A helical glutamate lies at the heart of this site on the bacterial transcriptional regulator MntR, contacted by all three heavy-chain (HC) loops and one light-chain (LC) loop of an antibody Fv. Nothing here is measured: every structure and effect is a prediction.

Target: MPDSLSASKQDYLETILDFSQETGVARSVDIARTLGVSRASVNKSLGALRDSGLVEHEHYGNIRLTTVGLKMARAVRARHNALKMFLTEILGVDEETAEHDACRMEHAISRTTAQKLEEYLASLKK

Starting Fv: VH: EVQLVESGGGLVQPGRSLRLSCTTSGFAFSFAHMSWFRQAPGKGLEWVGFILNKKMGYTAEYAAFVKGRFTISRDDSRSIAYLQMTSLKPEDTAVYYCSRHPLYNPQGDYWGQGTLVTVSS VL: DILMTQTPLSLSVTPGQPASISCKSSQSLLNVLGTTALYWYLQKPGQSPQLLIYEASNRASGVPERFSGSGSGTDFTLKIRRVEAEDVGVYYCMQTVQAQRTFGQGTKVEIK

The predicted pose of the binder on its target:
């Protein structure tokens, strides 16, 4: 599921999720600024994501995650959260370092490894 | 251990400017979003604005009644959020609170103790 | 902007009795992510606000089980099963569906 989508497209989904959560809307200018890419590149990638059924365009140029797109974006976020929890709670890494490391590690581990990590962390809580 | 402390409040004449600081510790400030709220004496809470983290381009949004007069900024190296207020009016008299919005936690789970701004002749 | 209306604005409760506070919004608080962006805060006398309930029904860390939130769409309720002396203060609902956050007017809860 998340592993079948390119890392670049996963970053788009995560960015759309973040702006949708924080401001209620996701716009191509915000995505371009956040990802450091041209507006043309954003438009092309959004087109591919729409064709894959992961996003839709709303009125006024707003971008929305579909049900499938939302599930994929949340899976990427869950992987990040599990890594950060492991680094802070198990290894005692400070919050800022753990955030930086988790962001990089989430590209390097498989879905299977992330799932096992989530299960391990859940087993430590009552 | 999470702490937020507002400072910079005081008595100021209408039309003048004032900068509030929100000094934080105990969490990863650079990844959190930060919000400002206010409460006039004897009145309810009002949202003033927020500033998002660096990853989201430091995007800021403001309540209509302060837009154009107030600016929110942040210094991630010092873990401080700022509220720059200009063209102050008596209606801006309030206790001003900063609050954190961590990346993975509920909005407003920690608030500062507030700083009073009084705008009066 | 989304208008948030709380009722009642003031509530006197005998200790040990239940309390219920309504929050109604001028439009749905279901955000584009499928979550209900409704929050409840308590401001005790002389204190800063504290988070009680997030996303309509989830208790924040350290909040006693006597507090519960419910509702969807435009109608929301905060309930205190058995009010204690420490529960006095002003209760606020807030929405985050839009960047423009808005609060209800507040409900002052007092002990008889």
């Amino acid at each position: 599921m998340p592993d079948s989508l390119s890392a670049s497209k996963q970053d788009y989904l995560e960015t759309i999720l973040d702006f949708s959560q924080e401001t209620g809307v996701a716009r191509s200018v915000d995505i371009a600024r956040t990802l450091g890419v041209s507006r043309a590149s954003v438009n092309k990638s959004l087109g591919a994501l729409r064709d894959s059924g992961l996003v839709e365009h709303e009125h006024y140029g707003n971008i929305r995650l579909t049900t499938v797109g939302l599930k994929m974006a949340r899976a990427v976020r869950a992987r990040h959260n599990a890594l950060k929890m492991f680094l802070t709670e198990i290894l005692g890494v400070d919050e800022e370092t753990a955030e930086h490391d988790a962001c990089r590690m989430e590209h390097a581990i498989s879905r299977t490894t992330a799932q096992k990590l989530e299960e391990y962390l859940a087993s430590l809580k009552k | 251990e999470v702490q937020l402390v507002e400072s910079g409040g005081g008595l100021v004449q209408p039309g003048r400017s004032l900068r509030l600081s929100c000094t934080t510790s105990g969490f990863a400030f650079s990844f959190a979003h930060m919000s400002w709220f206010r409460q006039a004496p004897g009145k309810g809470l009002e949202w003033v604005g927020f500033i998002l983290n660096k990853k989201m381009g430091y995007t800021a949004e403001y309540a209509a009644f302060v837009k154009g007069r107030f600016t929110i900024s942040r210094d991630d190296s010092r873990s401080i959020a700022y509220l720059q207020m200009t063209s102050l009016k008596p209606e801006d008299t309030a206790v001003y609170y900063c609050s954190r919005h961590p990346l993975y936690n509920p909005q407003g789970d920690y608030w500062g103790q507030g700083t009073l701004v009084t705008v009066s002749s | 902007d989304i208008l948030m209306t709380q009722t009642p604005l003031s509530l006197s409760v005998t200790p040990g009795q239940p309390a219920s506070i309504s929050c109604k919004s001028s439009q749905s608080l279901l955000n584009v992510l499928g979550t209900t962006a409704l929050y409840w805060y308590l401001q005790k006398p002389g204190q800063s606000p504290q988070l009680l309930i997030y996303e309509a029904s989830n208790r924040a860390s350290g909040v006693p089980e006597r507090f519960s939130g419910s509702g969807s769409g435009t109608d929301f309720t905060l309930k205190i099963r058995r009010v204690e002396a420490e529960d006095v203060g002003v209760y606020y609902c807030m929405q985050t569906v839009q960047a423009q956050r808005t609060f209800g007017q507040g409900t002052k809860v007092e002990i008889k």

Numbering is sequential along each chain; binder residues are marked HC or LC, and unmarked numbered residues are MntR's. The glutamate is Glu22. Each variant is compared with the template, the best design so far.

## Variant 1

HC p.Phe31Tyr leaves predicted binding about the same. This CDR-H1 ring still packs against Glu99 and His100 but trades Glu96 for Cys103, while HC Ala28 loses Glu95.

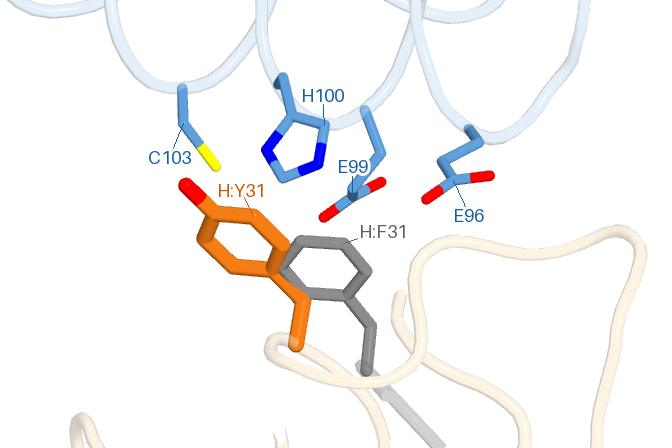
HC p.Phe31Tyr, with the old side chain gray, the new orange, and target Glu96, Glu99, His100 and Cys103 blue. Dashes in these pictures mark polar contacts in a single prediction; only those that persist from model to model count as bonds in the text.

## Variant 2

With HC p.Phe31Tyr, HC p.Leu52Phe and LC p.Arg101Leu, predicted affinity falls sharply, and no reliable pose emerges. The first swap is neutral alone, so suspicion falls on the others, both at Glu22: HC Leu52 packs against it, and LC Arg101 gives its backbone a hydrogen bond that a leucine side chain cannot supply.

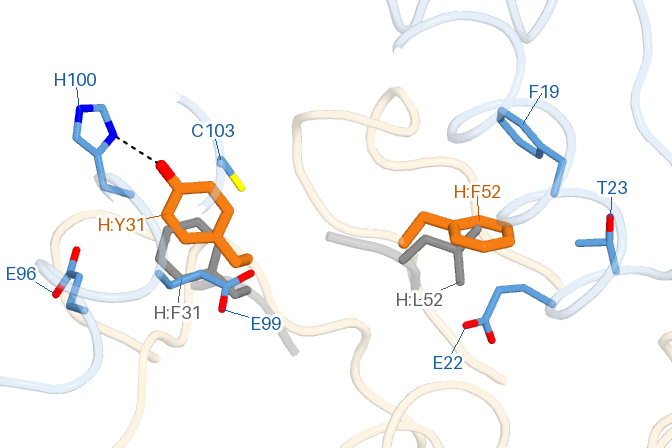
HC p.Phe31Tyr and HC p.Leu52Phe with Phe19, Glu22, Glu99 and His100.

## Variant 3

HC p.Phe50Asn, HC p.Leu52Gly and LC p.Val97Leu make predicted binding much weaker. The pose is uncertain, but the two CDR-H2 swaps plausibly strip hydrophobic cover from Thr23 and Glu22. LC Val97 only grazes Thr23 and Gly24 in the template.

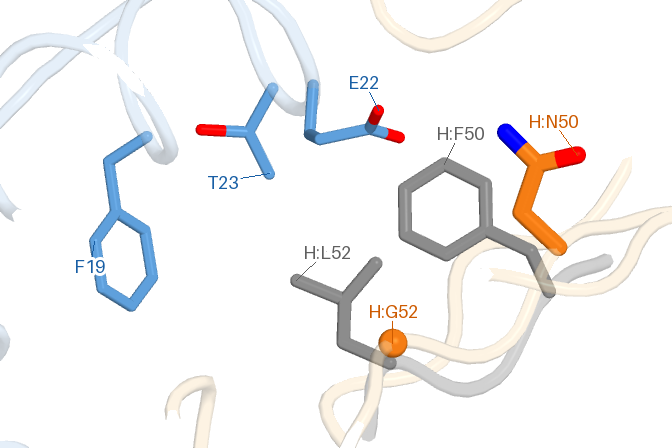
HC p.Phe50Asn and HC p.Leu52Gly with Phe19, Glu22 and Thr23.

## Variant 4

Combining HC p.Phe31Tyr, LC p.Val32Thr and LC p.Thr35Ile has a neutral predicted effect. The tyrosine hydrogen-bonds to His100, perhaps offsetting losses: LC Thr32 merely brushes Ser20, where valine packs against Ser20 and Arg64, and HC Met56 leaves Glu22. LC 35 stays marginal to Arg74.

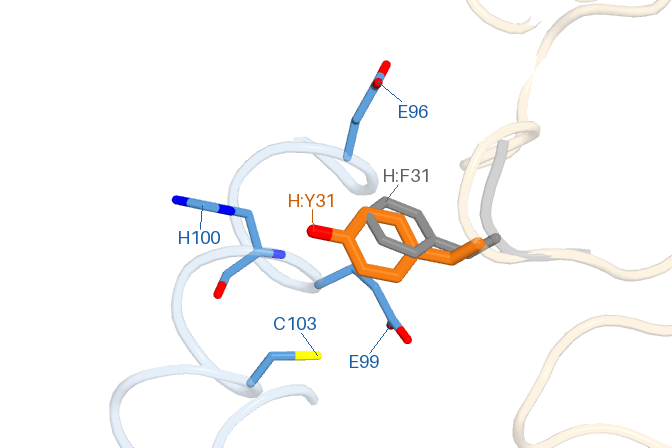
HC p.Phe31Tyr with Glu96, Glu99, His100 and Cys103.

## Variant 5

Predicted affinity holds level with LC p.Ala99Leu. Both CDR-L3 residues rest against Thr23, but alanine's backbone-to-backbone hydrogen bond with it disappears, and the added bulk brings no net gain.

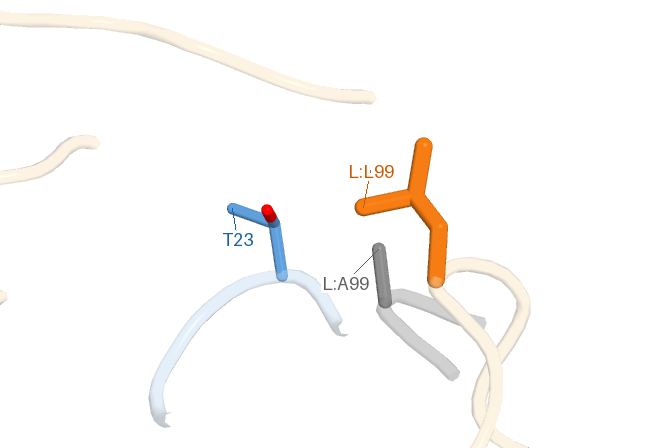
LC p.Ala99Leu with Thr23.

## Variant 6

HC p.Lys55Arg makes no appreciable difference to predicted binding. Arginine preserves this CDR-H2 position's salt bridge with Asp18 and avoids lysine's close approach to the like-charged Arg77, suggesting that the repulsion costs little.

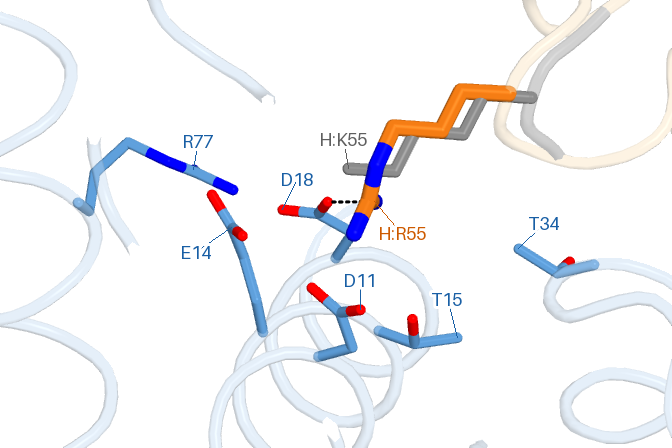
HC p.Lys55Arg with Glu14, Asp18 and Arg77.

## Variant 7

The predicted effect of LC p.Arg101Asp is strongly negative, and the Fv cannot be placed with confidence. Aspartate is shorter, cannot donate the hydrogen bond from CDR-L3 to the Glu22 backbone, and probably repels that glutamate.

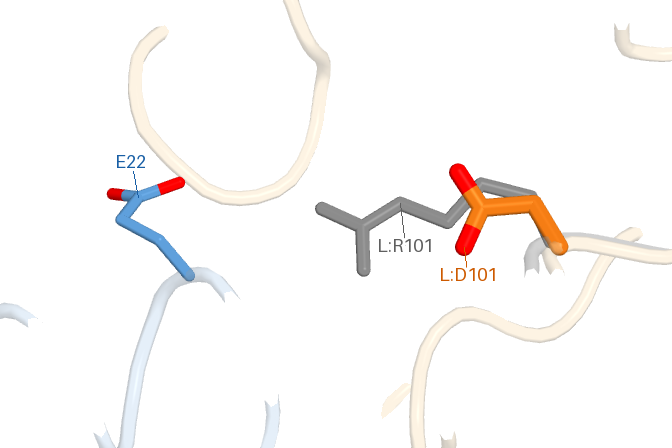
LC p.Arg101Asp, laid onto the template's pose, with Glu22.

## Variant 8

With HC p.Leu103Pro, predicted affinity rises, and this becomes the template. Leucine only skims Glu99 and proline makes no lasting contact, so the contacts do not explain the gain. Proline may stiffen CDR-H3 in a useful shape.

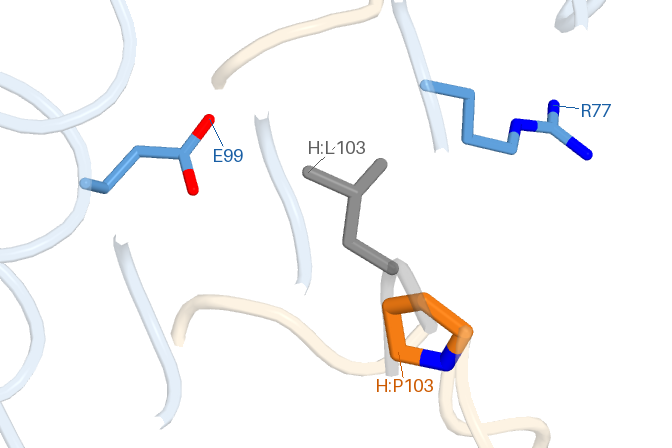
HC p.Leu103Pro with Arg77 and Glu99.

## Variant 9

HC p.Met56Tyr weakens predicted binding. Methionine lies across Asp18, Phe19 and Glu22; tyrosine keeps the first two but exchanges Glu22 for Thr34. New hydrogen bonds, from this tyrosine to Asp18 and from HC Tyr104 to His80, do not compensate. A flexible side chain apparently fits this helix face better.

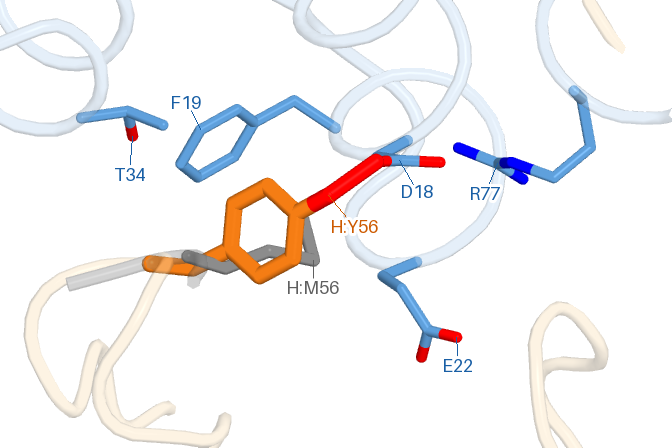
HC p.Met56Tyr with Asp18, Phe19, Glu22 and Thr34.

## Variant 10

HC p.Phe31Trp, HC p.Thr59Tyr and LC p.Arg101Tyr together have a negative predicted effect. Tryptophan adds contact with Lys84, and LC Tyr101 retains the Glu22 backbone bond. HC Tyr59 reaches Thr23 and Asp30 but forfeits threonine's hydrogen bond to Arg33, while HC Met56 loses Glu22 and LC Ala99 its packing with Thr23. No single swap can be blamed.

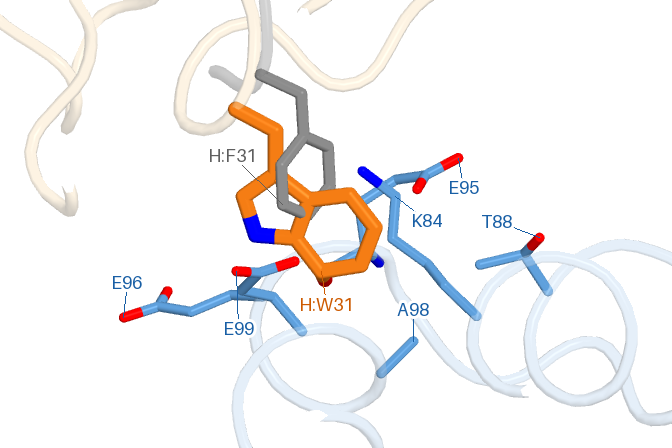
HC p.Phe31Trp with Lys84, Glu96 and Glu99.

## Variant 11

After HC p.Ser30Asp, LC p.Val32Asp and LC p.Arg101Lys, predicted binding is essentially unchanged. HC 30 loses a faint contact with Glu96, and LC 32 shifts from Ser20 to Arg64. Lysine keeps the Glu22 backbone bond, consistent with a need for a donor at LC 101.

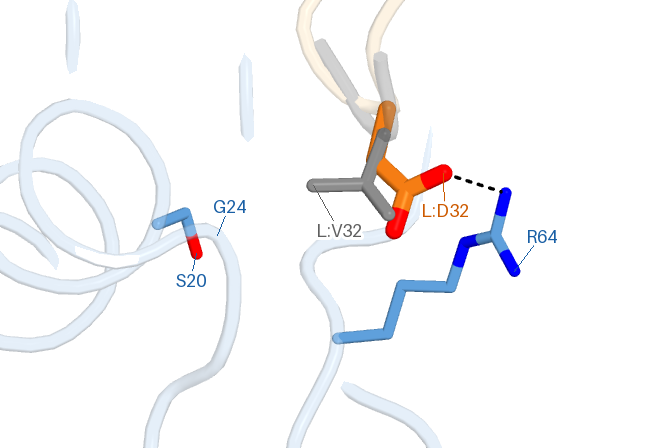
LC p.Val32Asp with Ser20, Gly24 and Arg64.

## Variant 12

HC p.Asn105Glu strengthens predicted binding and is carried forward. Asparagine has no stable contact and glutamate only grazes Gln21 and Glu22, so the benefit is probably indirect. Elsewhere in CDR-H3, the HC Tyr104 backbone now hydrogen-bonds to Gln21 and HC Pro106 packs against it, although HC His101 loses its bond to Glu22.

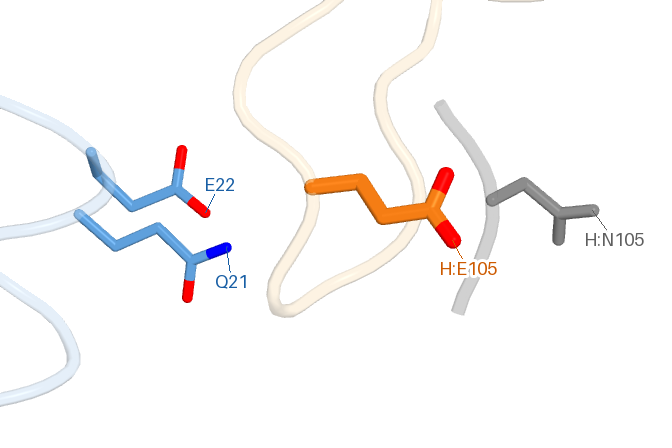
HC p.Asn105Glu with Gln21 and Glu22, the old binder laid onto the new pose.

## Variant 13

With HC p.Leu52Ile, HC p.Gly57Asp and LC p.Arg101Lys, predicted affinity falls steeply. Aspartate gains a salt bridge with Arg33 and lysine keeps the Glu22 bond, but isoleucine loses leucine's contact with Phe19, and HC Tyr104 and HC Pro106 release Gln21. Since lysine is tolerated in variant 11, the CDR-H2 swaps are the likelier cause, perhaps by distorting that loop.

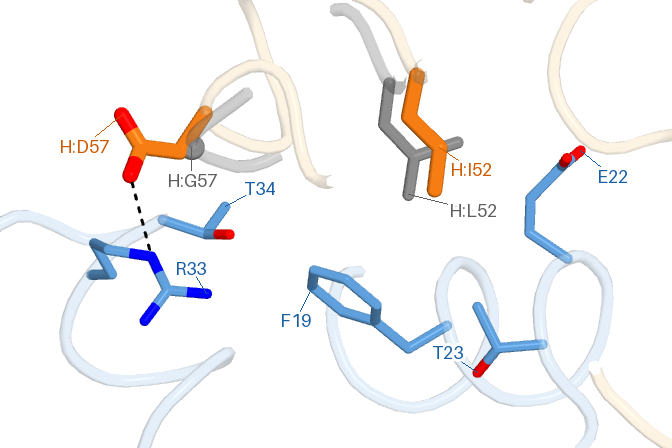
HC p.Leu52Ile and HC p.Gly57Asp with Phe19, Glu22 and Arg33.

## Variant 14

HC p.Ala32Ser, LC p.Val32Tyr and LC p.Gln98Thr have a positive predicted effect, and all three enter the template. Where valine barely reaches Ser20 and Gly24, the CDR-L1 tyrosine packs against Ser20, Arg64 and Leu65, and hydrogen-bonds to Ser20 and the Leu65 backbone. It is the likeliest contributor, though not isolated here: HC 32 still lacks steady contact and LC 98 still just brushes Thr23. HC Tyr104 and HC Pro106 again release Gln21, so those contacts seem dispensable.

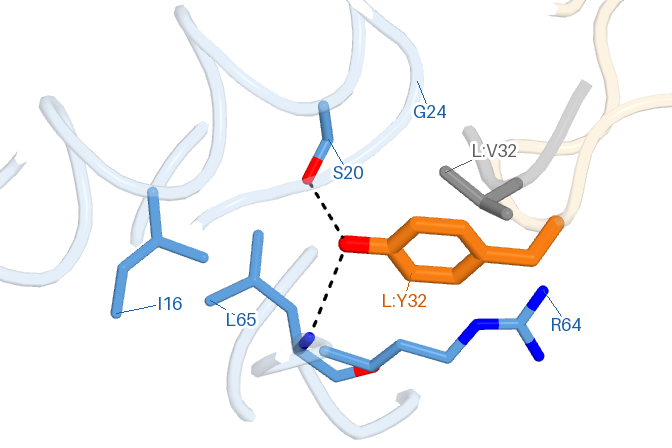
LC p.Val32Tyr with Ser20, Arg64 and Leu65.

## Variant 15

LC p.Tyr32Ser gives weaker predicted binding. Serine retains only a glancing contact with Ser20, and elsewhere HC Glu61 loses its salt bridge with Arg27. This single swap supports tyrosine's role: a hydroxyl seems insufficient without the ring's reach and surface.

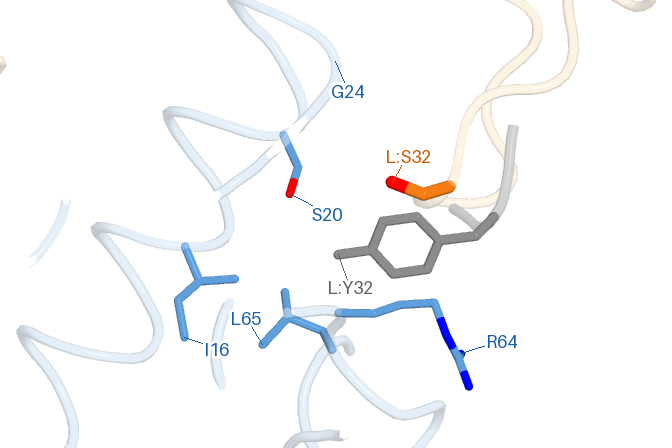
LC p.Tyr32Ser with Ser20, Arg64 and Leu65.

## Variant 16

For HC p.Gly57Lys, HC p.Glu105Ile and LC p.Leu33Lys, the predicted effect is strongly negative. LC Leu33 nestles among Leu17, Ser20, Gln21 and Leu70, with a backbone hydrogen bond to Arg74. Lysine loses all this and puts positive charge near Arg74, while LC Tyr32 loses its Ser20 bond. That disruption probably dominates, since HC Lys57 keeps the backbone bond to Arg33 and HC Ile105 loses only a slight Glu22 contact.

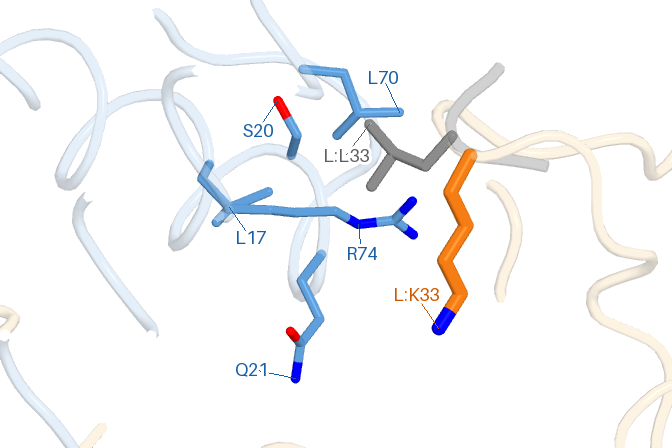
LC p.Leu33Lys with Leu17, Ser20, Gln21, Leu70 and Arg74.

## The resulting design

Variant 14 is the best overall, with much stronger predicted binding than the starting Fv and a confidently modelled interface. It carries HC p.Ala32Ser, HC p.Leu103Pro, HC p.Asn105Glu, LC p.Val32Tyr and LC p.Gln98Thr.

Final Fv: VH: EVQLVESGGGLVQPGRSLRLSCTTSGFAFSFSHMSWFRQAPGKGLEWVGFILNKKMGYTAEYAAFVKGRFTISRDDSRSIAYLQMTSLKPEDTAVYYCSRHPPYEPQGDYWGQGTLVTVSS VL: DILMTQTPLSLSVTPGQPASISCKSSQSLLNYLGTTALYWYLQKPGQSPQLLIYEASNRASGVPERFSGSGSGTDFTLKIRRVEAEDVGVYYCMQTVTAQRTFGQGTKVEIK

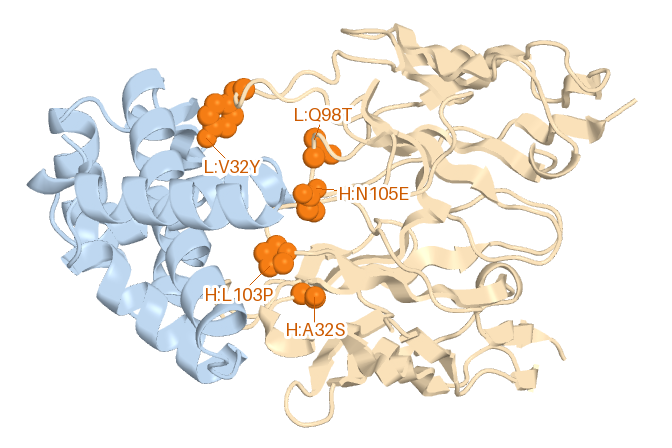
The final complex, with MntR pale blue, the Fv pale orange, and side chains that differ from the start as orange spheres.

## What MntR wants from a binder

The predictions favor a close fit around Leu17 to Thr23, centred on Glu22. That means hydrophobic cover from HC Phe50, HC Leu52 and a flexible HC Met56, plus a long hydrogen-bond donor such as arginine at LC 101. Alongside, they favor tyrosine at LC 32 to bridge Ser20 and Leu65, and leucine at LC 33 against Leu17 and Leu70. HC Gly57 and HC Thr59 hold Arg33, though they, like HC 50, HC 52 and LC 33, are tested only in combinations. In CDR-H3, proline at HC 103 and glutamate at HC 105 are preferred, probably for loop shape.

The predictions argue against aspartate at LC 101, tyrosine at HC 56, serine at LC 32 and, less directly, positive charge near Arg74. An extra hydrogen bond or salt bridge is no assurance of higher predicted affinity when packing on the central helix is lost.